Designing a minibinder against 3-phosphoglycerate kinase

An exposed stretch of β-strands is an awkward thing to grip, because its greasy side chains lie close to polar and charged ones. A binder must cover the first kind without leaving the second buried and unpaired. That is the problem posed by this target, a sequence listed as 3-phosphoglycerate kinase from Gammaproteobacteria, possibly a single domain of it. Everything said here about structures and binding comes from computational prediction, and none of it has been measured.

Target sequence: MRTCFMLAGLLMVAPAWSFPFEVSEKIKGVDIAVETMDLGDNTGAVSLENYGSDAAQCNVRFRSGPGVPVSRNARIEPGQKSHVTAGFNHQVIRMRVDVRCQPAKGKR

Starting binder sequence: SIFLVVRKIAKEVLKELLKAGVKDKKEAKKEAKKIAKRLVKSGKFKDEVKAALIEDQGSANDKDIDKFIDMVVDIAIVLFEQKQSS

Backbone model:
């Protein structure tokens, strides 16, 4: 009787909340993979990885219910990965993410 | 995952920000960047950050570390603003 029930309750709930994402992608002329992650604390992340040979300019727009939308811009060189984040001061039930990417202008 | 490391460090940055008593967002961001640079480049997270960057993207050069610091600061400021409104 040492194997009681403590095992059941302990572990884990490692995230206390996991909200779903709704992702809309408009990626033109570049090869970008998009991944989302709930960071907890009503915060989300988007990872953008450039599998193509051209630099990409991306805009990621985060939306959640009553909150003001948050926009992030990223330039991602070929073979590189970029991360953008946003959080809201209210409980996020669902995070809507619009990703738009196109070939970057100029050098660098 | 790299985000677990980012979040861990951002929470440490938040703790130091709250102790500093900074109220202004611009000053909080400046202070957060100082703290994050210290923790990531010369503090106890230095090796953990390099390992996480290598696992995530295959490199941990100075540019990668600076981007990592910016991400930590961004999250720390989100958490800071959440504390100010609660």
């Amino acid at each position: 009787m040492r194997t009681c029930f403590m095992l059941a309750g302990l572990l884990m709930v490692a995230p206390a909340w996991s909200f779903p994402f709704e992702v809309s992608e408009k990626i033109k002329g570049v090869d970008i993979a998009v991944e989302t992650m709930d960071l907890g604390d009503n915060t989300g992340a988007v990872s953008l990885e450039n599998y193509g040979s051209d630099a990409a300019q991306c805009n990621v727009r985060f939306r959640s219910g009553p909150g003001v939308p948050v926009s992030r811009n990223a330039r991602i060189e070929p073979g590189q990965k970029s991360h953008v984040t946003a959080g809201f001061n209210h409980q996020v039930i669902r995070m809507r993410v619009d990703v738009r990417c196109q070939p970057a202008k100029g050098k660098r | 995952s790299i985000f677990l490391v980012v979040r861990k460090i951002a929470k440490e940055v938040l703790k130091e920000l709250l102790k500093a008593g900074v109220k202004d967002k611009k000053e909080a961001k400046k202070e957060a960047k100082k703290i994050a640079k210290r923790l990531v480049k010369s503090g106890k997270f230095k090796d953990e950050v390099k390992a996480a960057l290598i696992e995530d993207q295959g490199s941990a050069n100075d540019k990668d570390i600076d981007k990592f610091i910016d991400m930590v600061v961004d999250i720390a400021i989100v958490l800071f603003e959440q504390k100010q409104s609660s």

The binder is a helical protein of 86 residues. At the start, its helix 1 sets F3 against the target's strands and reaches the target's loop residue D41 with R7 and K11. Helix 3 offers D56 to the target's K81 and H83, while helix 4 runs past the target's T85 and G87 toward N89. Each variant is made from the working design, the best one so far, and compared with it. Swaps always name binder residues.

1. The binder's M71, on helix 4, packs against the target's H83 and T85. What does M71->L do? Its predicted effect is positive, and L71 enters the working design. Leucine keeps the contact with H83 and gives up the one with T85, so added contact does not explain the gain. Leucine suits a helix and is less flexible than methionine, which may make it cheaper to hold in place.

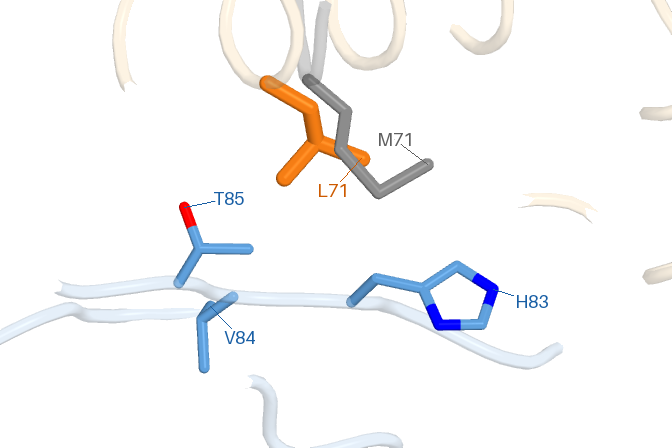
M71->L beside the target's H83, V84 and T85, with the old side chain in gray, the new one in orange and target residues in blue. Each close-up shows one of several predicted models, with close polar atoms joined by dashes; the discussion ignores those that don't recur across predictions.

2. On helix 4, D74 grazes the target's T85 and E81 grazes the target's N89. How do D74->E and E81->L fare together? The predicted effect is negative, and the variant has no reliable placement on the target. One swap lengthens an acid and the other puts a greasy group near a polar loop, but their shares cannot be separated here.

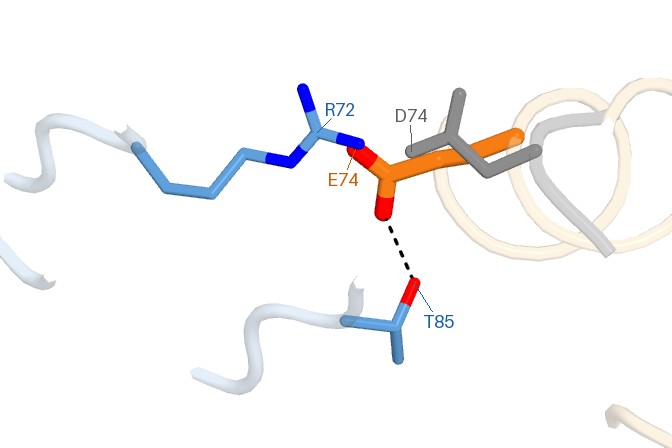
D74->E with the target's R72 and T85.

3. The binder's S1 only brushes the target's M37, whereas F3 lies against M37, L39, A45 and H83. What follows from S1->A with F3->K? A large negative effect is predicted, with no dependable binding arrangement. Lysine would bring a charge onto a mostly nonpolar patch, which makes it the likelier cause, though it is not tested alone.

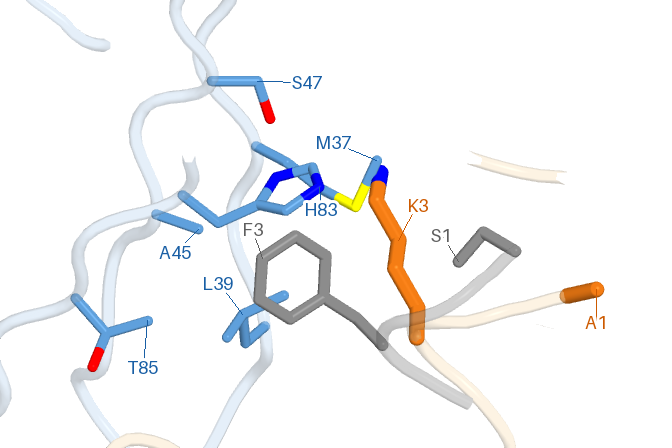
F3->K and S1->A laid onto the earlier design's pose, near the target's M37, L39, A45 and H83.

4. Suppose I2->E changes a residue that skims the target's H83, while F3->M replaces the ring on the M37 patch. What then? The prediction is negative, and the binder's position becomes uncertain. Methionine is still hydrophobic, so either its flexibility or the new charge next door could be responsible.

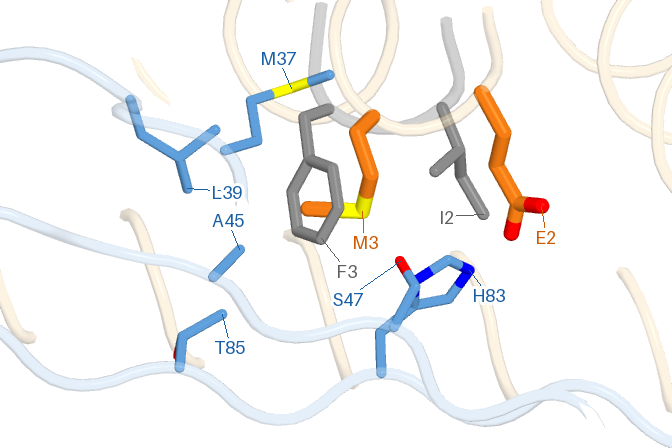
F3->M and I2->E near the target's M37, L39, A45 and H83.

5. The binder's R7 packs on the target's L39, hydrogen-bonds to its backbone and forms a salt bridge with D41. What if R7->W is combined with D74->E and E81->V, at the light contacts with the target's T85 and N89? The predicted effect is strongly negative, and no trustworthy complex emerges. Tryptophan cannot reproduce arginine's charge pairing, a plausible cause, although the other swaps may contribute.

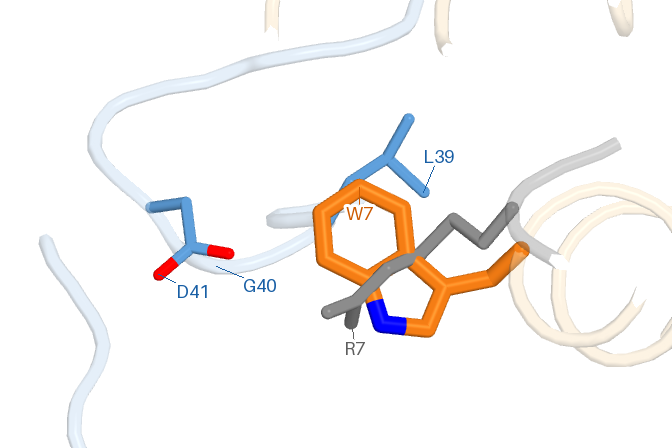
R7->W beside the target's L39, G40 and D41.

6. Take F3->L on the target's M37 patch, D74->Y at the edge of its T85, and L79->K, where leucine rests against its D41. How does the set perform? The effect is predicted to be large and negative, leaving no credible pose. Lysine near an aspartate looks attractive on paper, but it replaces a packing residue, and tyrosine adds considerable bulk. No single swap can be blamed.

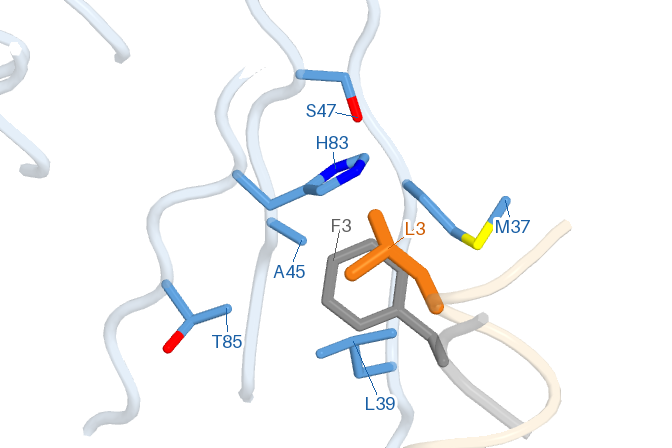
F3->L with the target's M37, L39, A45 and H83.

7. What comes of F3->T and E81->G, which shrink the ring on the target's M37 patch and the side chain grazing its N89? The predicted effect is negative. T3 reaches only M37, and G81 remains marginal. The binder's V78 and Q82 gain contact with the target's T43, but R7 loses its salt bridge to D41, and D56 loses hydrogen bonds to the target's K81 and H83. Threonine may be too small to seat helix 1, and glycine may loosen helix 4.

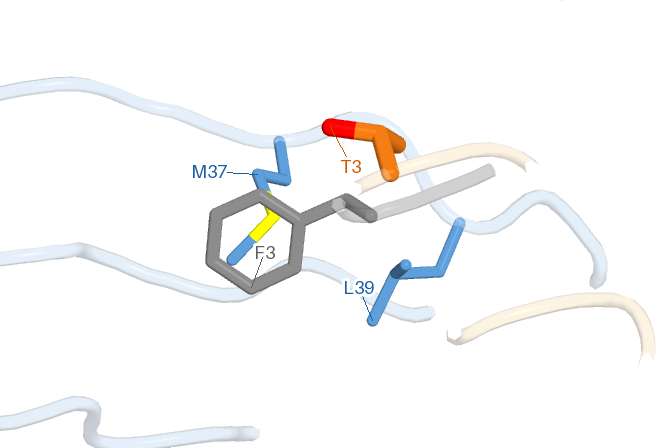
F3->T near the target's M37 and L39, with the old binder laid onto the new pose.

8. The binder's Q57, on helix 3, lightly meets the target's K81, and K67, on helix 4, has no steady partner. What is the result of Q57->E with K67->N? The prediction is strongly negative, with no well-defined docking. The old contacts do not explain so large a change. Both swaps make the binder more negatively charged, which could disturb its own helices.

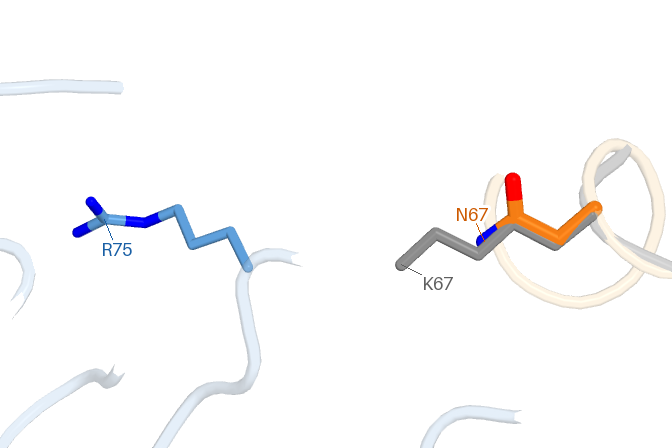
K67->N laid onto the earlier design's pose, with the target's R75.

9. What does D74->E do alone, given that the aspartate scarcely reaches the target's T85? Its predicted effect is negative, even though E74 forms a salt bridge with the target's R72 and a hydrogen bond with T85. Exposed polar pairs compete with water, so in these surroundings they may not repay the cost of fixing a longer side chain.

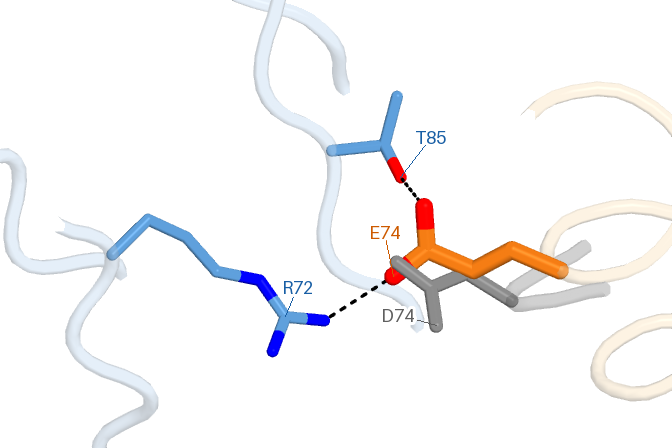
D74->E between the target's R72 and T85.

10. Now D74->E, at that same faint contact, comes with V78->I and S85->A. The binder's V78 rests on the target's G87, and its S85 has no steady partner. What happens? The predicted effect is large and positive, and all three swaps join the working design. E74 packs and pairs with the target's R72 and hydrogen-bonds to both the side chain and backbone of T85. I78 covers the target's T43, T85, A86 and G87, while the binder's A85 meets N89. Glycine leaves room on a strand, and isoleucine may fill it in a way that also seats the glutamate. Since D74->E alone was unfavorable, the gain needs at least one of its companions.

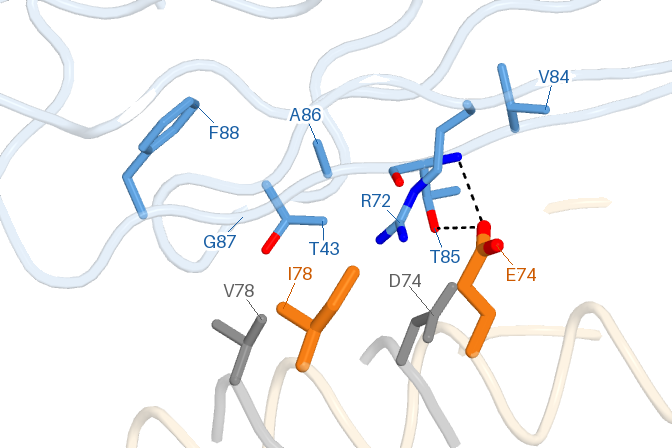
V78->I and D74->E with the target's T43, R72, T85, A86 and G87.

11. The binder's I2 has only a glancing contact with the target's H83. What about its isomer, through I2->L? A strongly negative effect is predicted. L2 does pack on H83, but on helix 4, E74 loses its packing on the target's R72 and its bond to the T85 backbone, and I78 loses T85. A closer fit at one spot may tilt the binder away from another.

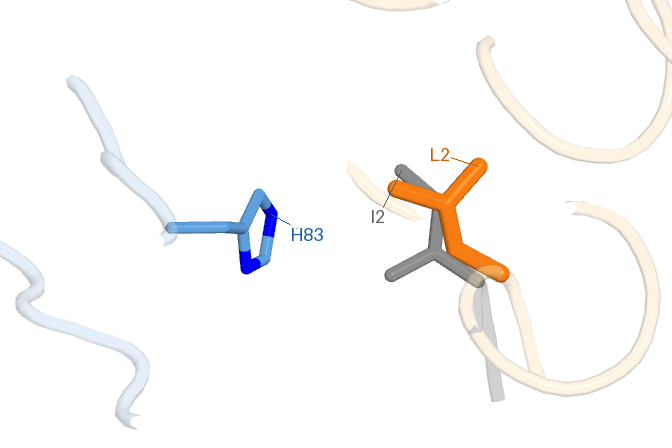
I2->L beside the target's H83.

12. The binder's D56 packs against the target's K81, pairs with its charge, and makes hydrogen bonds with K81 and H83. How does D56->E fare alongside F3->S, on the target's M37 patch? The predicted effect is strongly negative, and the binder finds no settled position. Serine offers little nonpolar surface and glutamate moves a well-connected charge, so both are suspects.

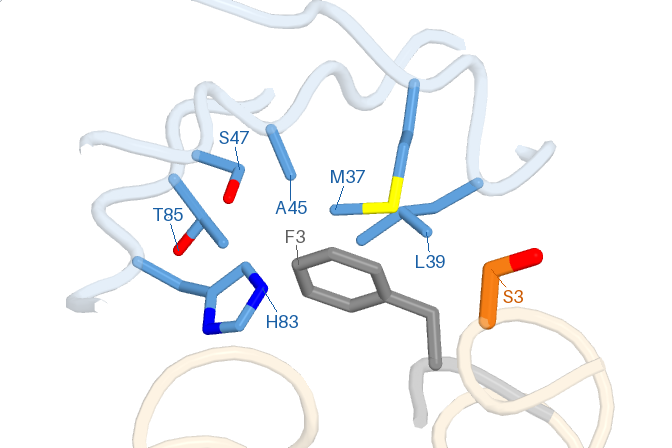
F3->S near the target's M37, L39, A45 and H83.

13. What if D56->E is made alone, at the same contacts with the target's K81 and H83? The prediction is again strongly negative, without a reliable pose, so this swap is damaging by itself. The charge is unchanged, which points to geometry: an extra methylene probably carries the carboxylate past the spot where it serves both partners.

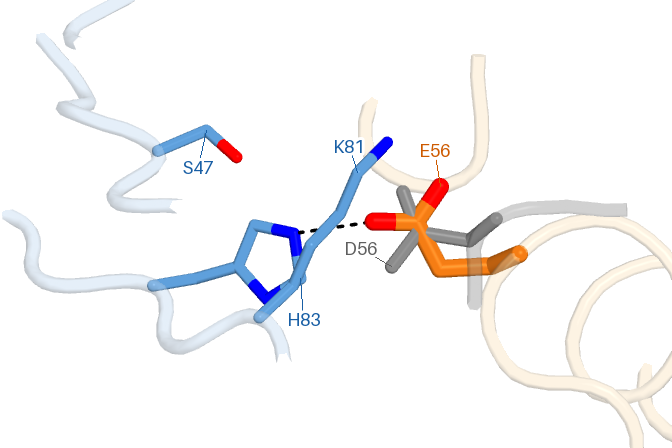
D56->E with the target's S47, K81 and H83.

14. In the working design, K11 on helix 1 now only brushes the target's D41. What does K11->D do? Its predicted effect is large and negative. D11 holds no steady contact, and the binder's E74 loses its packing on R72 and its bond to the target's T85 backbone. Repulsion between the two aspartates may shift the binder, suggesting that charge matters even where contact is light.

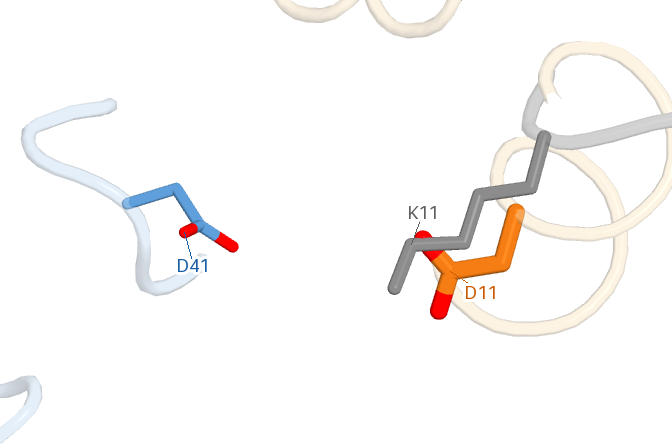
K11->D near the target's D41.

15. Consider F3->L, where the ring covers the target's M37, L39, A45 and H83, with E81->N at the fringe of its N89. Which way does this go? The predicted effect is positive, and both swaps are kept. L3 gives up L39 but holds the others, and N81 stays peripheral. The binder's K11 regains its salt bridge to D41, and Q57 bonds to the backbone of the target's K81. A smaller hydrophobe may let the helices settle, or losing an acid may help. Either way, leucine is acceptable here, which shifts suspicion in variant 6 toward the other swaps.

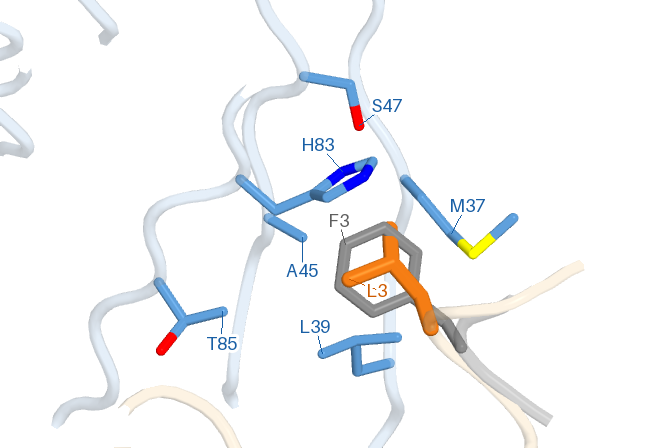
F3->L against the target's M37, L39, A45 and H83.

16. On helix 4, D62 has no steady target contact and I75 packs on the target's T85. What do D62->E and I75->V bring? A positive effect is predicted, and the working design takes both. V75 still meets T85 and E62 still has no partner, so the contacts offer no explanation. Glutamate's greater helix preference or valine's smaller bulk might contribute.

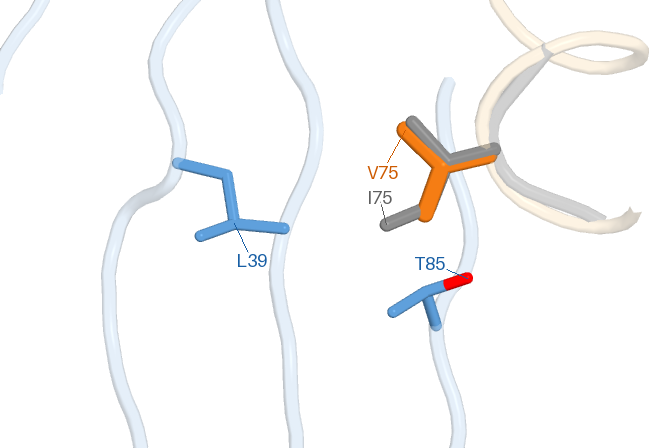
I75->V near the target's L39 and T85.

17. The binder's L3 sits on the target's M37, A45 and H83, and its N81 grazes N89. What follows from L3->F with N81->D? The predicted effect is negative. F3 recovers L39, D81 stays marginal, and D56 gains a backbone hydrogen bond with the target's K81. However, the binder's I2 comes off H83, R7 stops packing on L39, and Q57 loses its bond to the target's K81. The ring may displace its neighbors, but the restored acid could matter too.

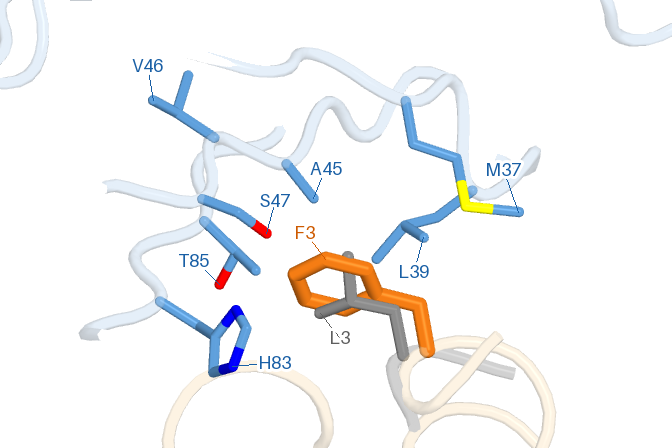
L3->F with the target's M37, L39, A45 and H83.

18. What about L3->W on that same patch, with A85->L where the binder's alanine meets the target's N89? The prediction is strongly negative. W3 adds the target's L39 and T85 and a hydrogen bond to S47, and L85 keeps N89. Meanwhile the binder's I2 loses H83, Q57 loses its bond to the target's K81, and E74 stops packing on R72. The added bulk, at either position, may prop the surfaces apart.

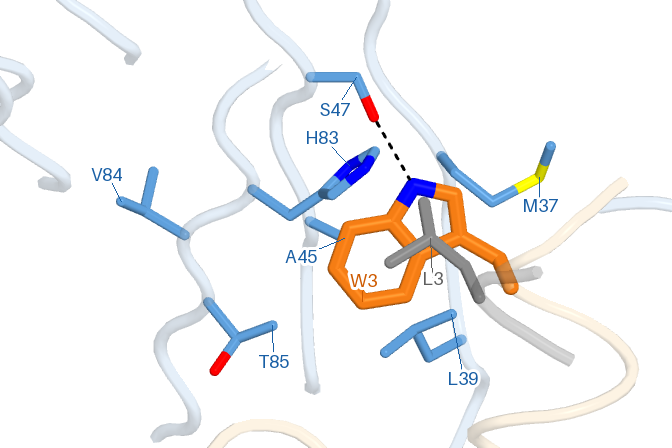
L3->W among the target's M37, L39, A45, S47, H83 and T85.

19. The binder's K11 forms a salt bridge with the target's D41. How does K11->H compare? The predicted effect is about neutral, and lysine stays. H11 hydrogen-bonds to D41, suggesting that a donor can stand in for a full positive charge.

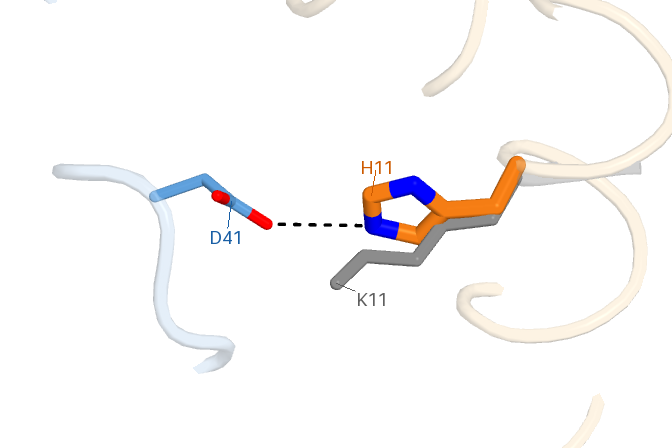
K11->H beside the target's D41.

The best design is variant 16, carrying F3->L, D62->E, M71->L, D74->E, I75->V, V78->I, E81->N and S85->A. Its interface is predicted with confidence, and its predicted improvement over the start is large.

Final binder sequence: SILLVVRKIAKEVLKELLKAGVKDKKEAKKEAKKIAKRLVKSGKFKDEVKAALIEDQGSANEKDIDKFIDLVVEVAIILFNQKQAS

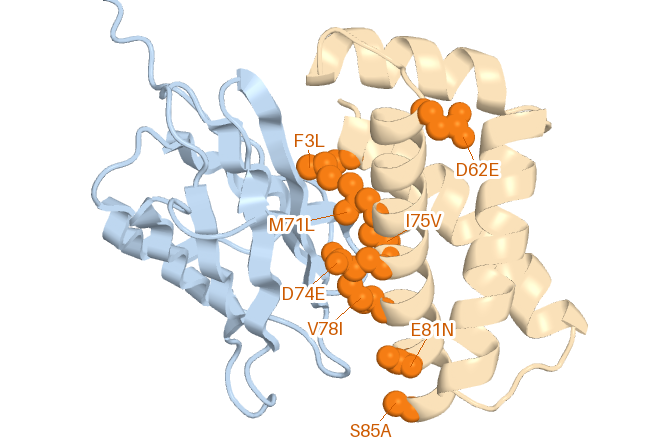
The final complex, with the target in pale blue, the binder in pale orange and side chains that differ from the start as orange spheres.

The predictions favor moderate-sized hydrophobic side chains over this target's strands. That means leucine at binder position 3 on the target's M37, A45 and H83, isoleucine at 2 and leucine at 71 beside H83, valine at 75 on T85, and isoleucine at 78 over G87 and its neighbors. Several of these arrived with other swaps, so they are best supported as a set.

Around that packing, the predictions favor polar groups of the proper reach. The binder keeps aspartate at 56 for the target's K81 and H83, arginine at 7 for L39 and D41, and lysine or histidine at 11 for D41. Glutamate at 74 serves the target's R72 and T85, but is favored only in the company of the binder's I78 and A85. The binder's L79 and Q82 hold the target's loops near D41 and F88.

The predictions argue against an acid at binder position 11, a longer acid at 56 and leucine at 2. Less directly, they discourage polar, charged or very bulky residues at 3. A new contact is worth judging by what the rest of the interface gives up for it.